Substitutions in a minibinder against cobalt-precorrin-8 methylmutase

The target was cobalt-precorrin-8 methylmutase from Synechocystis sp.

Target sequence: MIPLEHPILLESFAHIDRSVGPHNLSSQEYAIARRVIHSTADFDFLHLLRFAPDLPQAEFDPDLPEHQAIARGIESLRHGQTIVVDVNMVKQGIQGLVQRTFNNPIQTAIDFATIADPGKTRTETGMDRCIAQFPEAIYVIGNAPTALLTLCQAIAAGKAKPALVIGVPVGFIGVLEAKKALSLLPCPQIRVEGNKGGSPVAAGIVNALLMLAWREG

Starting binder sequence: SAPAIKDRAAKKYKESIMTIDKANDDGKLSDEETDKLIYAAYKLLRDTNQDADDLAAGRPPSSGAVLLLN

A model of the two together, with the target as the first chain:
């Protein structure tokens, strides 16, 4: 049987562990951060990952699902929940481990629109259609801030209730606005602060959650 | 109508996020003020959609947020 985690991956993790040293992340949070660092060779992600919304203090309740993002992600993946990704590069990064673990359906939002609806981008159109069909899916936004903002609008409107949002778009235009909008929604979420993100980060987070779900179930 | 109310509220939400973020980037809002306003934009969209659903079902609106879209 081929191991789910290759020996070279485990060697990379050992190197990262020595370089990071002491930290304040939980074991599950660190498992996610370490895999992201491995995928990017960028130690900044140790401090850029967020696992809960930034709701006003009066709205805080640690027992609500939005403060249990890792547990919600693990539970949803183990039960075969659909994973919606914004771009096929994210799908390519996760499909191998998905097929070897829980075999979750993977849908790519832009494939739901060949052309844009009037007054919308193609991304907005594809996301709207995907949300209508999979309102409770795990949403993984690894590239497009427009996809993330469209999802935020749907969550705010009550059209979507995702099991988890992985909101890690990358870039300099529209990214910070979309991430801030997500941070102030009461939904289970994993984010990266700032302009960093991308498909390798999104795939790293999903693959870490799949391994947590597989070993801990 | 409920669909028209929901469409108008959705457009206002996206416009508000962009306007508030720009004001923060321009130094006209603190980070705390920005967060408060973005959270308010979320609540307005949430409550307006609930009111529209209540009215469509023949129930009184729960929040009155639908009145603030004008």
């Amino acid at each position: 049987m081929i191991p789910l985690e290759h020996p070279i991956l485990l060697e990379s993790f050992a190197h990262i562990d020595r370089s990071v040293g002491p930290h304040n992340l939980s074991s599950q949070e660190y498992a996610i951060a370490r895999r992201v660092i491995h995928s990017t060779a960028d130690f900044d992600f140790l401090h850029l990952l967020r696992f809960a919304p930034d709701l006003p203090q009066a709205e805080f309740d640690p027992d609500l699902p939005e403060h249990q993002a890792i547990a919600r992600g693990i539970e949803s993946l183990r039960h075969g929940q659909t994973i919606v990704v914004d771009v096929n590069m994210v799908k390519q990064g996760i499909q191998g481990l998905v097929q070897r673990t829980f075999n979750n359906p993977i849908q790519t939002a832009i494939d739901f629109a060949t052309i844009a609806d009037p007054g919308k981008t193609r991304t907005e159109t594809g996301m709207d259609r995907c949300i209508a069909q999979f309102p409770e899916a795990i949403y993984v936004i690894g590239n497009a801030p427009t996809a993330l903002l469209t999802l935020c609008q749907a969550i705010a409107a009550g059209k979507a209730k995702p099991a988890l949002v992985i909101g890690v778009p990358v870039g300099f235009i529209g990214v910070l606005e979309a991430k801030k909008a997500l941070s102030l929604l009461p939904c289970p979420q994993i984010r990266v602060e700032g302009n960093k993100g991308g498909s390798p980060v999104a795939a790293g987070i999903v693959n870490a959650l799949l391994m947590l779900a597989w070993r801990e179930g | 109508s409920a669909p028209a109310i929901k469409d108008r509220a959705a457009k206002k939400y996206k416009e508000s996020i962009m306007t508030i973020d720009k004001a923060n980037d321009d130094g006209k809002l603190s980070d705390e003020e920005t967060d408060k306003l973005i959270y308010a934009a979320y609540k307005l969209l949430r409550d307006t959609n609930q009111d529209a659903d209540d009215l469509a079902a023949g129930r009184p609106p729960s929040s009155g947020a639908v009145l603030l879209l004008n």

All structures were computed, and every effect on binding is a prediction rather than a measurement.

Variant 1. With I17R, predicted binding suffered greatly. Binder I17, in helix 1, had rested against target E177 and A181, whereas the arginine variant could not be placed reliably on the target. A long, charged side chain probably fitted poorly where a compact hydrophobic one had met the target helix. The starting design remained the running best.

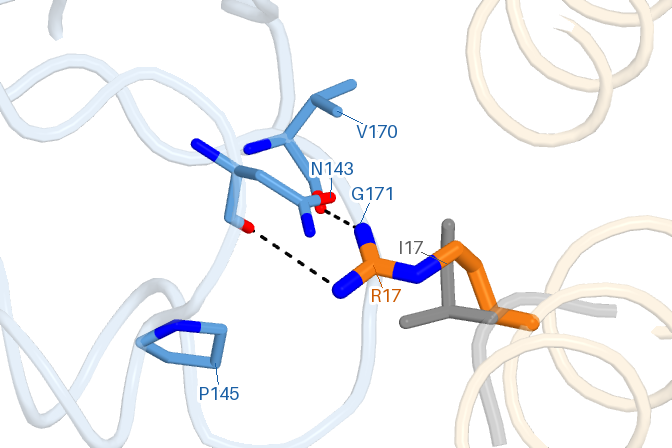
I17R with target N143, P145, V170 and G171, the old binder superimposed on the new pose (old side chain gray, new side chain orange, target residues blue). Dashes in these pictures mark polar contacts in a single prediction; the text follows the consensus of the predictions, so the two can differ.

Variant 2. K14L yielded a binder predicted to grip the target less firmly than the running best. In helix 1, binder K14 had formed a salt bridge with target E124 and a hydrogen bond with T150, while lying against L149 and Q153. Leucine touched target Q153 and A181 in a different binding orientation. The polar contacts, which leucine cannot make, may have anchored the starting pose. K14 was retained.

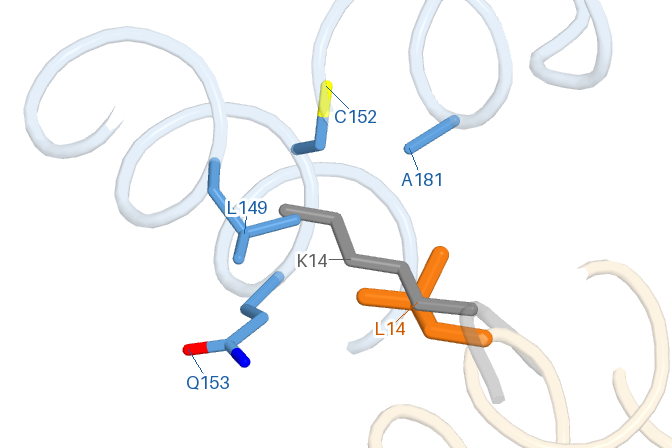
K14L with target L149, C152, Q153 and A181, the old binder superimposed on the new pose.

Variant 3. Carrying D21M and I38A, the binder formed a modelled interaction stronger than that of the running best. Binder D21, in helix 1, had placed a negative charge beside target E177. Methionine removed that charge and lay against target L176, E177 and K180. In helix 2, A38 only grazed target K180 and L184, against which isoleucine had packed. Binder M18 also gained contact with target E177, and binder A10 lost its backbone hydrogen bond to target Q153. Exchanging repulsion for packing at position 21 was a plausible explanation, although neither substitution was tested alone. Both were carried forward.

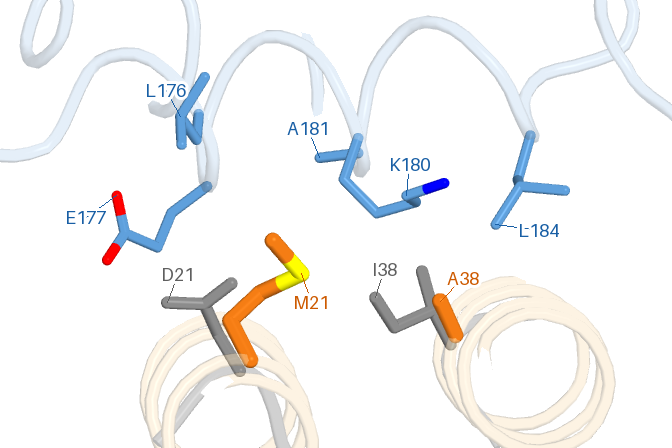
D21M and I38A with target L176, E177, K180, A181 and L184.

Variant 4. The prediction for Y39K was an improvement. Binder Y39, in helix 2, had contacted target L55, P56, E59 and L184 and formed a hydrogen bond with E59. Lysine kept only the L184 contact, and the binder shifted. In helix 1, K6 and A10 gained contact with target A157 and A156, respectively, and D7 formed a salt bridge with target K159. Binder Y13 left target Q153, and binder K14 lost its bonds to target E124 and T150. Because position 39 itself lost contacts, the benefit probably came from the reseating of helix 1. This variant became the running best.

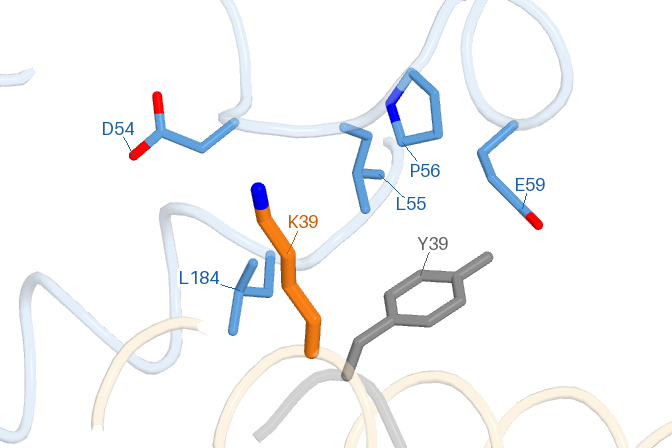
Y39K with target D54, L55, P56, E59 and L184.

Variant 5. Introducing K39Y and K43R gave looser predicted binding. The restored tyrosine regained its former contacts, and binder R43 formed a salt bridge with target E59 from a helix 2 position that had lacked a stable partner. The binder shifted again: its Y13 met target Q153 and A156 and its K14 rejoined target E124, but the contacts recently gained by K6, D7 and A10 disappeared. This was consistent with a reversal of variant 4, although the effect of K43R was not isolated. Neither substitution was kept.

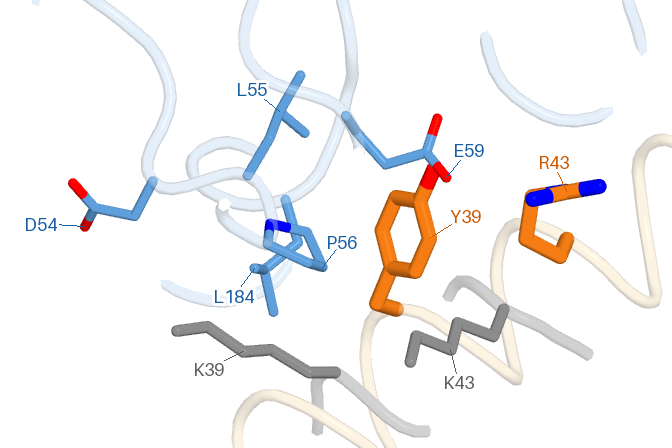
K39Y and K43R with target D54, L55, P56, E59 and L184.

Variant 6. In the case of M18R and Y42F, computed binding suffered severely. In helix 1, R18 formed a salt bridge with target E177, which methionine had only brushed. In helix 2, F42 preserved the tyrosine's contacts with target L55, L184 and P186 and added L185. Binder I17 gained contact with target E177, binder Y13 lost target L185, and binder D35 came near the similarly charged target D54. These last two changes may have been costly, but the contacts did not account for so large a decline. The pair was discarded.

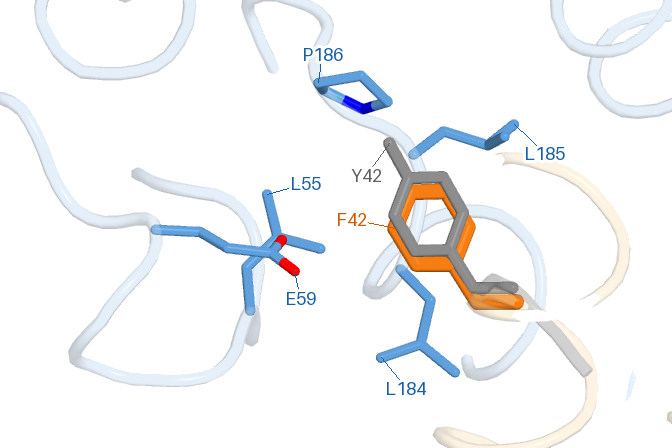
Y42F with target L55, E59, L184, L185 and P186.

Variant 7. K11S with R46H produced a binder expected to hold the target about as firmly as the running best. Position 11, in helix 1, only skimmed target Q153 with either side chain. In helix 2, the shorter, largely neutral histidine lost the packing and salt bridge that R46 had made with target E59. Binder K14 also lost its contacts with target L149 and Q153. New contacts may have compensated, as binder M18 settled against target L149 and E177 and binder K39 reached target P56. The running best was unchanged.

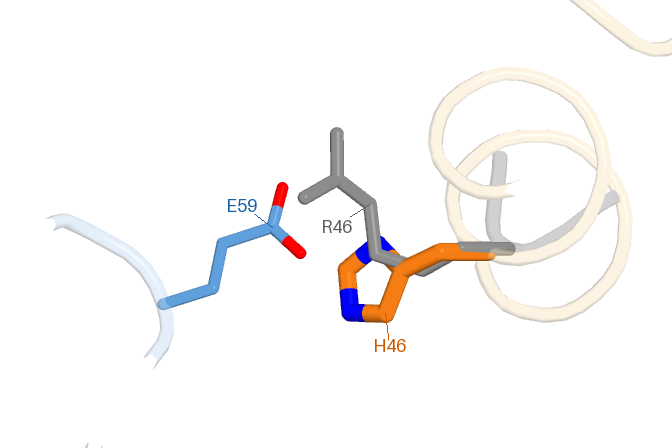
R46H with target E59.

Variant 8. Bearing K14I and D25E, the binder formed a predicted interaction slightly stronger than that of the running best. Isoleucine gave up the lysine's hydrogen bond to target Q153, kept the packing against L149 and Q153, and added C152. Binder M18 gained packing against target L149 and E177. Farther along helix 1, E25 brought a negative charge near target E177, where D25 had made no lasting contact. Unlike in variant 2, binder K14 had already lost its salt bridge, so a hydrophobic replacement may have cost less. The two effects were not separated, and both substitutions were carried forward.

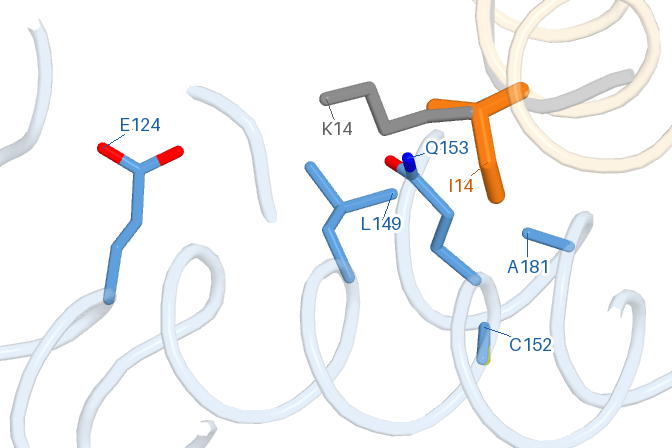
K14I with target E124, L149, C152, Q153 and A181.

Variant 9. The computed result for L45I was a slight setback. Both side chains contacted target A156 from helix 2, but binder M18 and R46 lost their packing against target L149 and E59, respectively. Isoleucine branches closer to the backbone than leucine and may have subtly altered how the helices sat. L45 was retained.

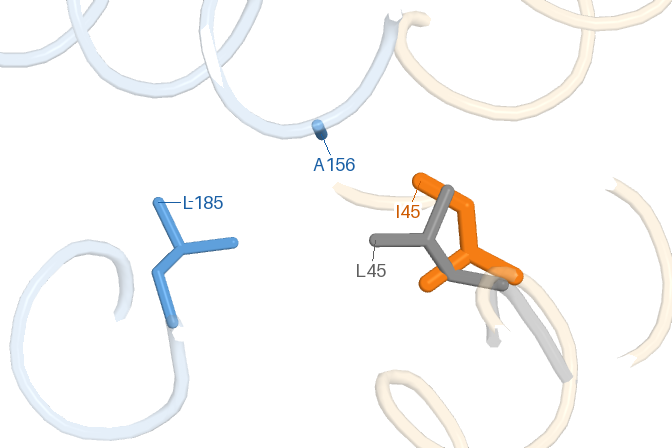
L45I with target A156 and L185.

Variant 10. When M18K and E32K were introduced, predicted binding held about steady. Binder K18 made only glancing contact with target L149 and E177, against which methionine had packed. Position 32, in helix 2, had no consistent target partner before or after. Binder E25 no longer lay close to target E177, so reduced repulsion may have balanced the lost packing. Neither substitution was adopted.

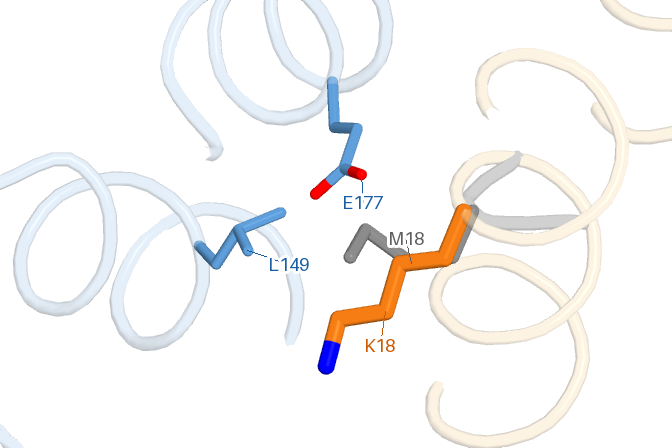
M18K with target L149 and E177.

Variant 11. With Y42S and R46T, modelled binding suffered. The ring of binder Y42 had covered target L55, L184 and P186, whereas serine merely grazed E177 in a different binding orientation. Binder T46 had no stable contact to replace the arginine's salt bridge with target E59. Because that bridge had been lost without evident cost in variant 7, removal of the ring was the likelier cause, though it was not tested alone. The running best stood.

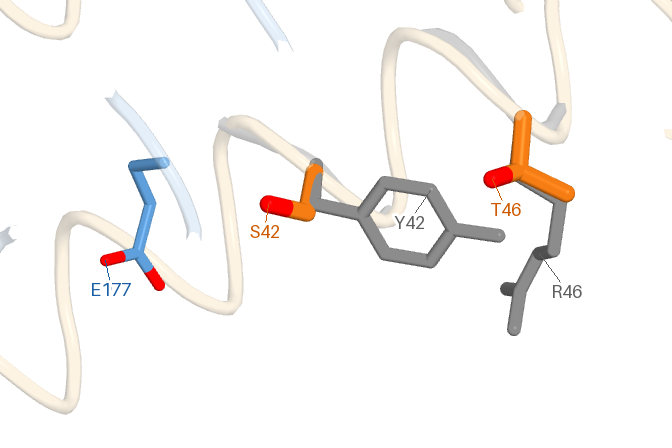
Y42S and R46T with target E177, the old binder superimposed on the new pose.

Variant 12. Y13W with L45I yielded a binder predicted to grip less firmly than the running best. In helix 1, Y13 had formed a hydrogen bond with the backbone of target A181 and rested against A181 and L185. Tryptophan lost that bond while extending to target C152, A156 and L184. Binder I14, I17 and M18 lost contact with target C152, A181 and L149, respectively. Binder I45 scarcely reached target A156, and binder D35 approached the acidic target D54. The larger ring may have displaced its neighbours, adding to the slight penalty seen for L45I alone. Both substitutions were dropped.

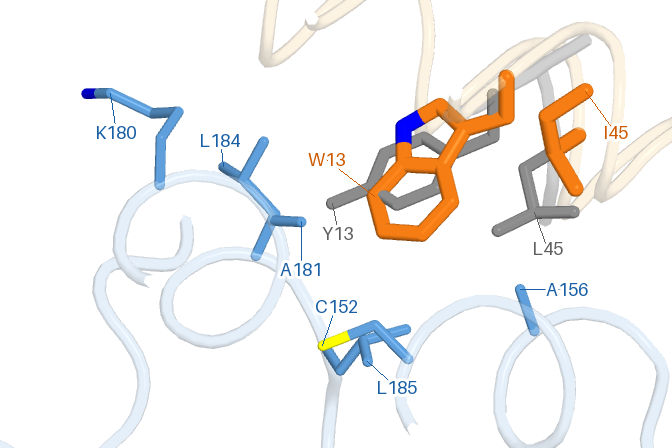
Y13W and L45I with target C152, A156, K180, A181, L184 and L185.

Variant 13. Carrying I14V and I17W, the binder formed a computed interaction far weaker than that of the running best. Binder I14 had fitted against target L149, C152 and Q153, and binder I17 against target K180 and A181. No reliable binding arrangement emerged after their replacement. Together with variant 1, this suggested little room for a large side chain at position 17, although shortening residue 14 may also have contributed. Both isoleucines were retained.

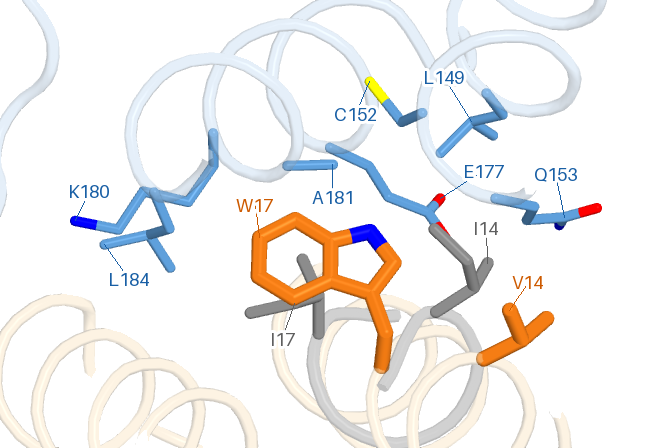
I14V and I17W with target L149, C152, Q153, E177, K180, A181 and L184.

Variant 14. The prediction for D7P was a large setback. Binder D7 had formed a salt bridge with target K159, whereas proline made no persistent contact and the binder adopted another pose. Proline lacks both the charge and the backbone amide hydrogen used in helical bonding, so the lost bridge, a distortion of helix 1, or both could have been responsible. D7 was retained.

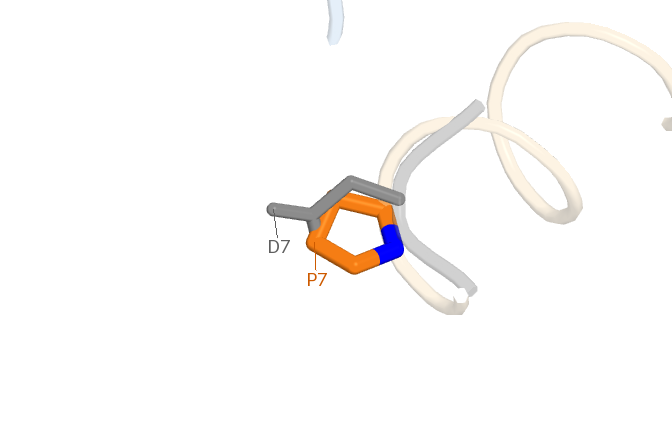
D7P, with the old binder superimposed on the new pose.

The best design overall was variant 8, which carried K14I, D21M, D25E, I38A and Y39K. Its predicted binding was far better than that of the starting design, and its interface was modelled with confidence.

Final binder sequence: SAPAIKDRAAKKYIESIMTIMKANEDGKLSDEETDKLAKAAYKLLRDTNQDADDLAAGRPPSSGAVLLLN

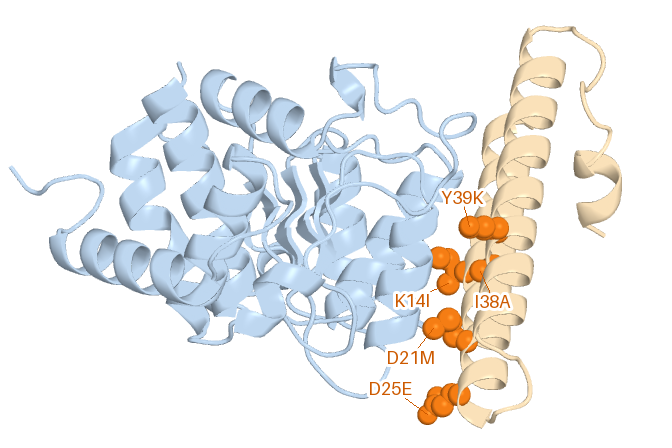
The final complex, with the target in pale blue, the binder in pale orange and side chains that differ from the start as orange spheres.

The predictions favored a hydrophobic face on binder helix 1, with I14 against target L149 and C152, a compact I17 against target K180 and A181, and methionine rather than aspartate at position 21 beside target E177. Support for I14 and M21 came from paired substitutions. Polar contacts complemented this face: an acidic binder residue 7 paired with target K159, and binder Y13 bonded to the backbone of target A181. On helix 2, the favored residues were lysine at 39, tyrosine at 42 over target L55, L184 and P186, and, by a small margin, leucine at 45 against target A156. The salt bridge from binder R46 to target E59 appeared dispensable. The predictions argued against large side chains at binder position 17, proline at 7 and tyrosine at 39 and, less directly, against tryptophan at 13 or replacement of Y42. Extra contacts at a substituted position were a poor guide when contacts elsewhere along helix 1 were lost.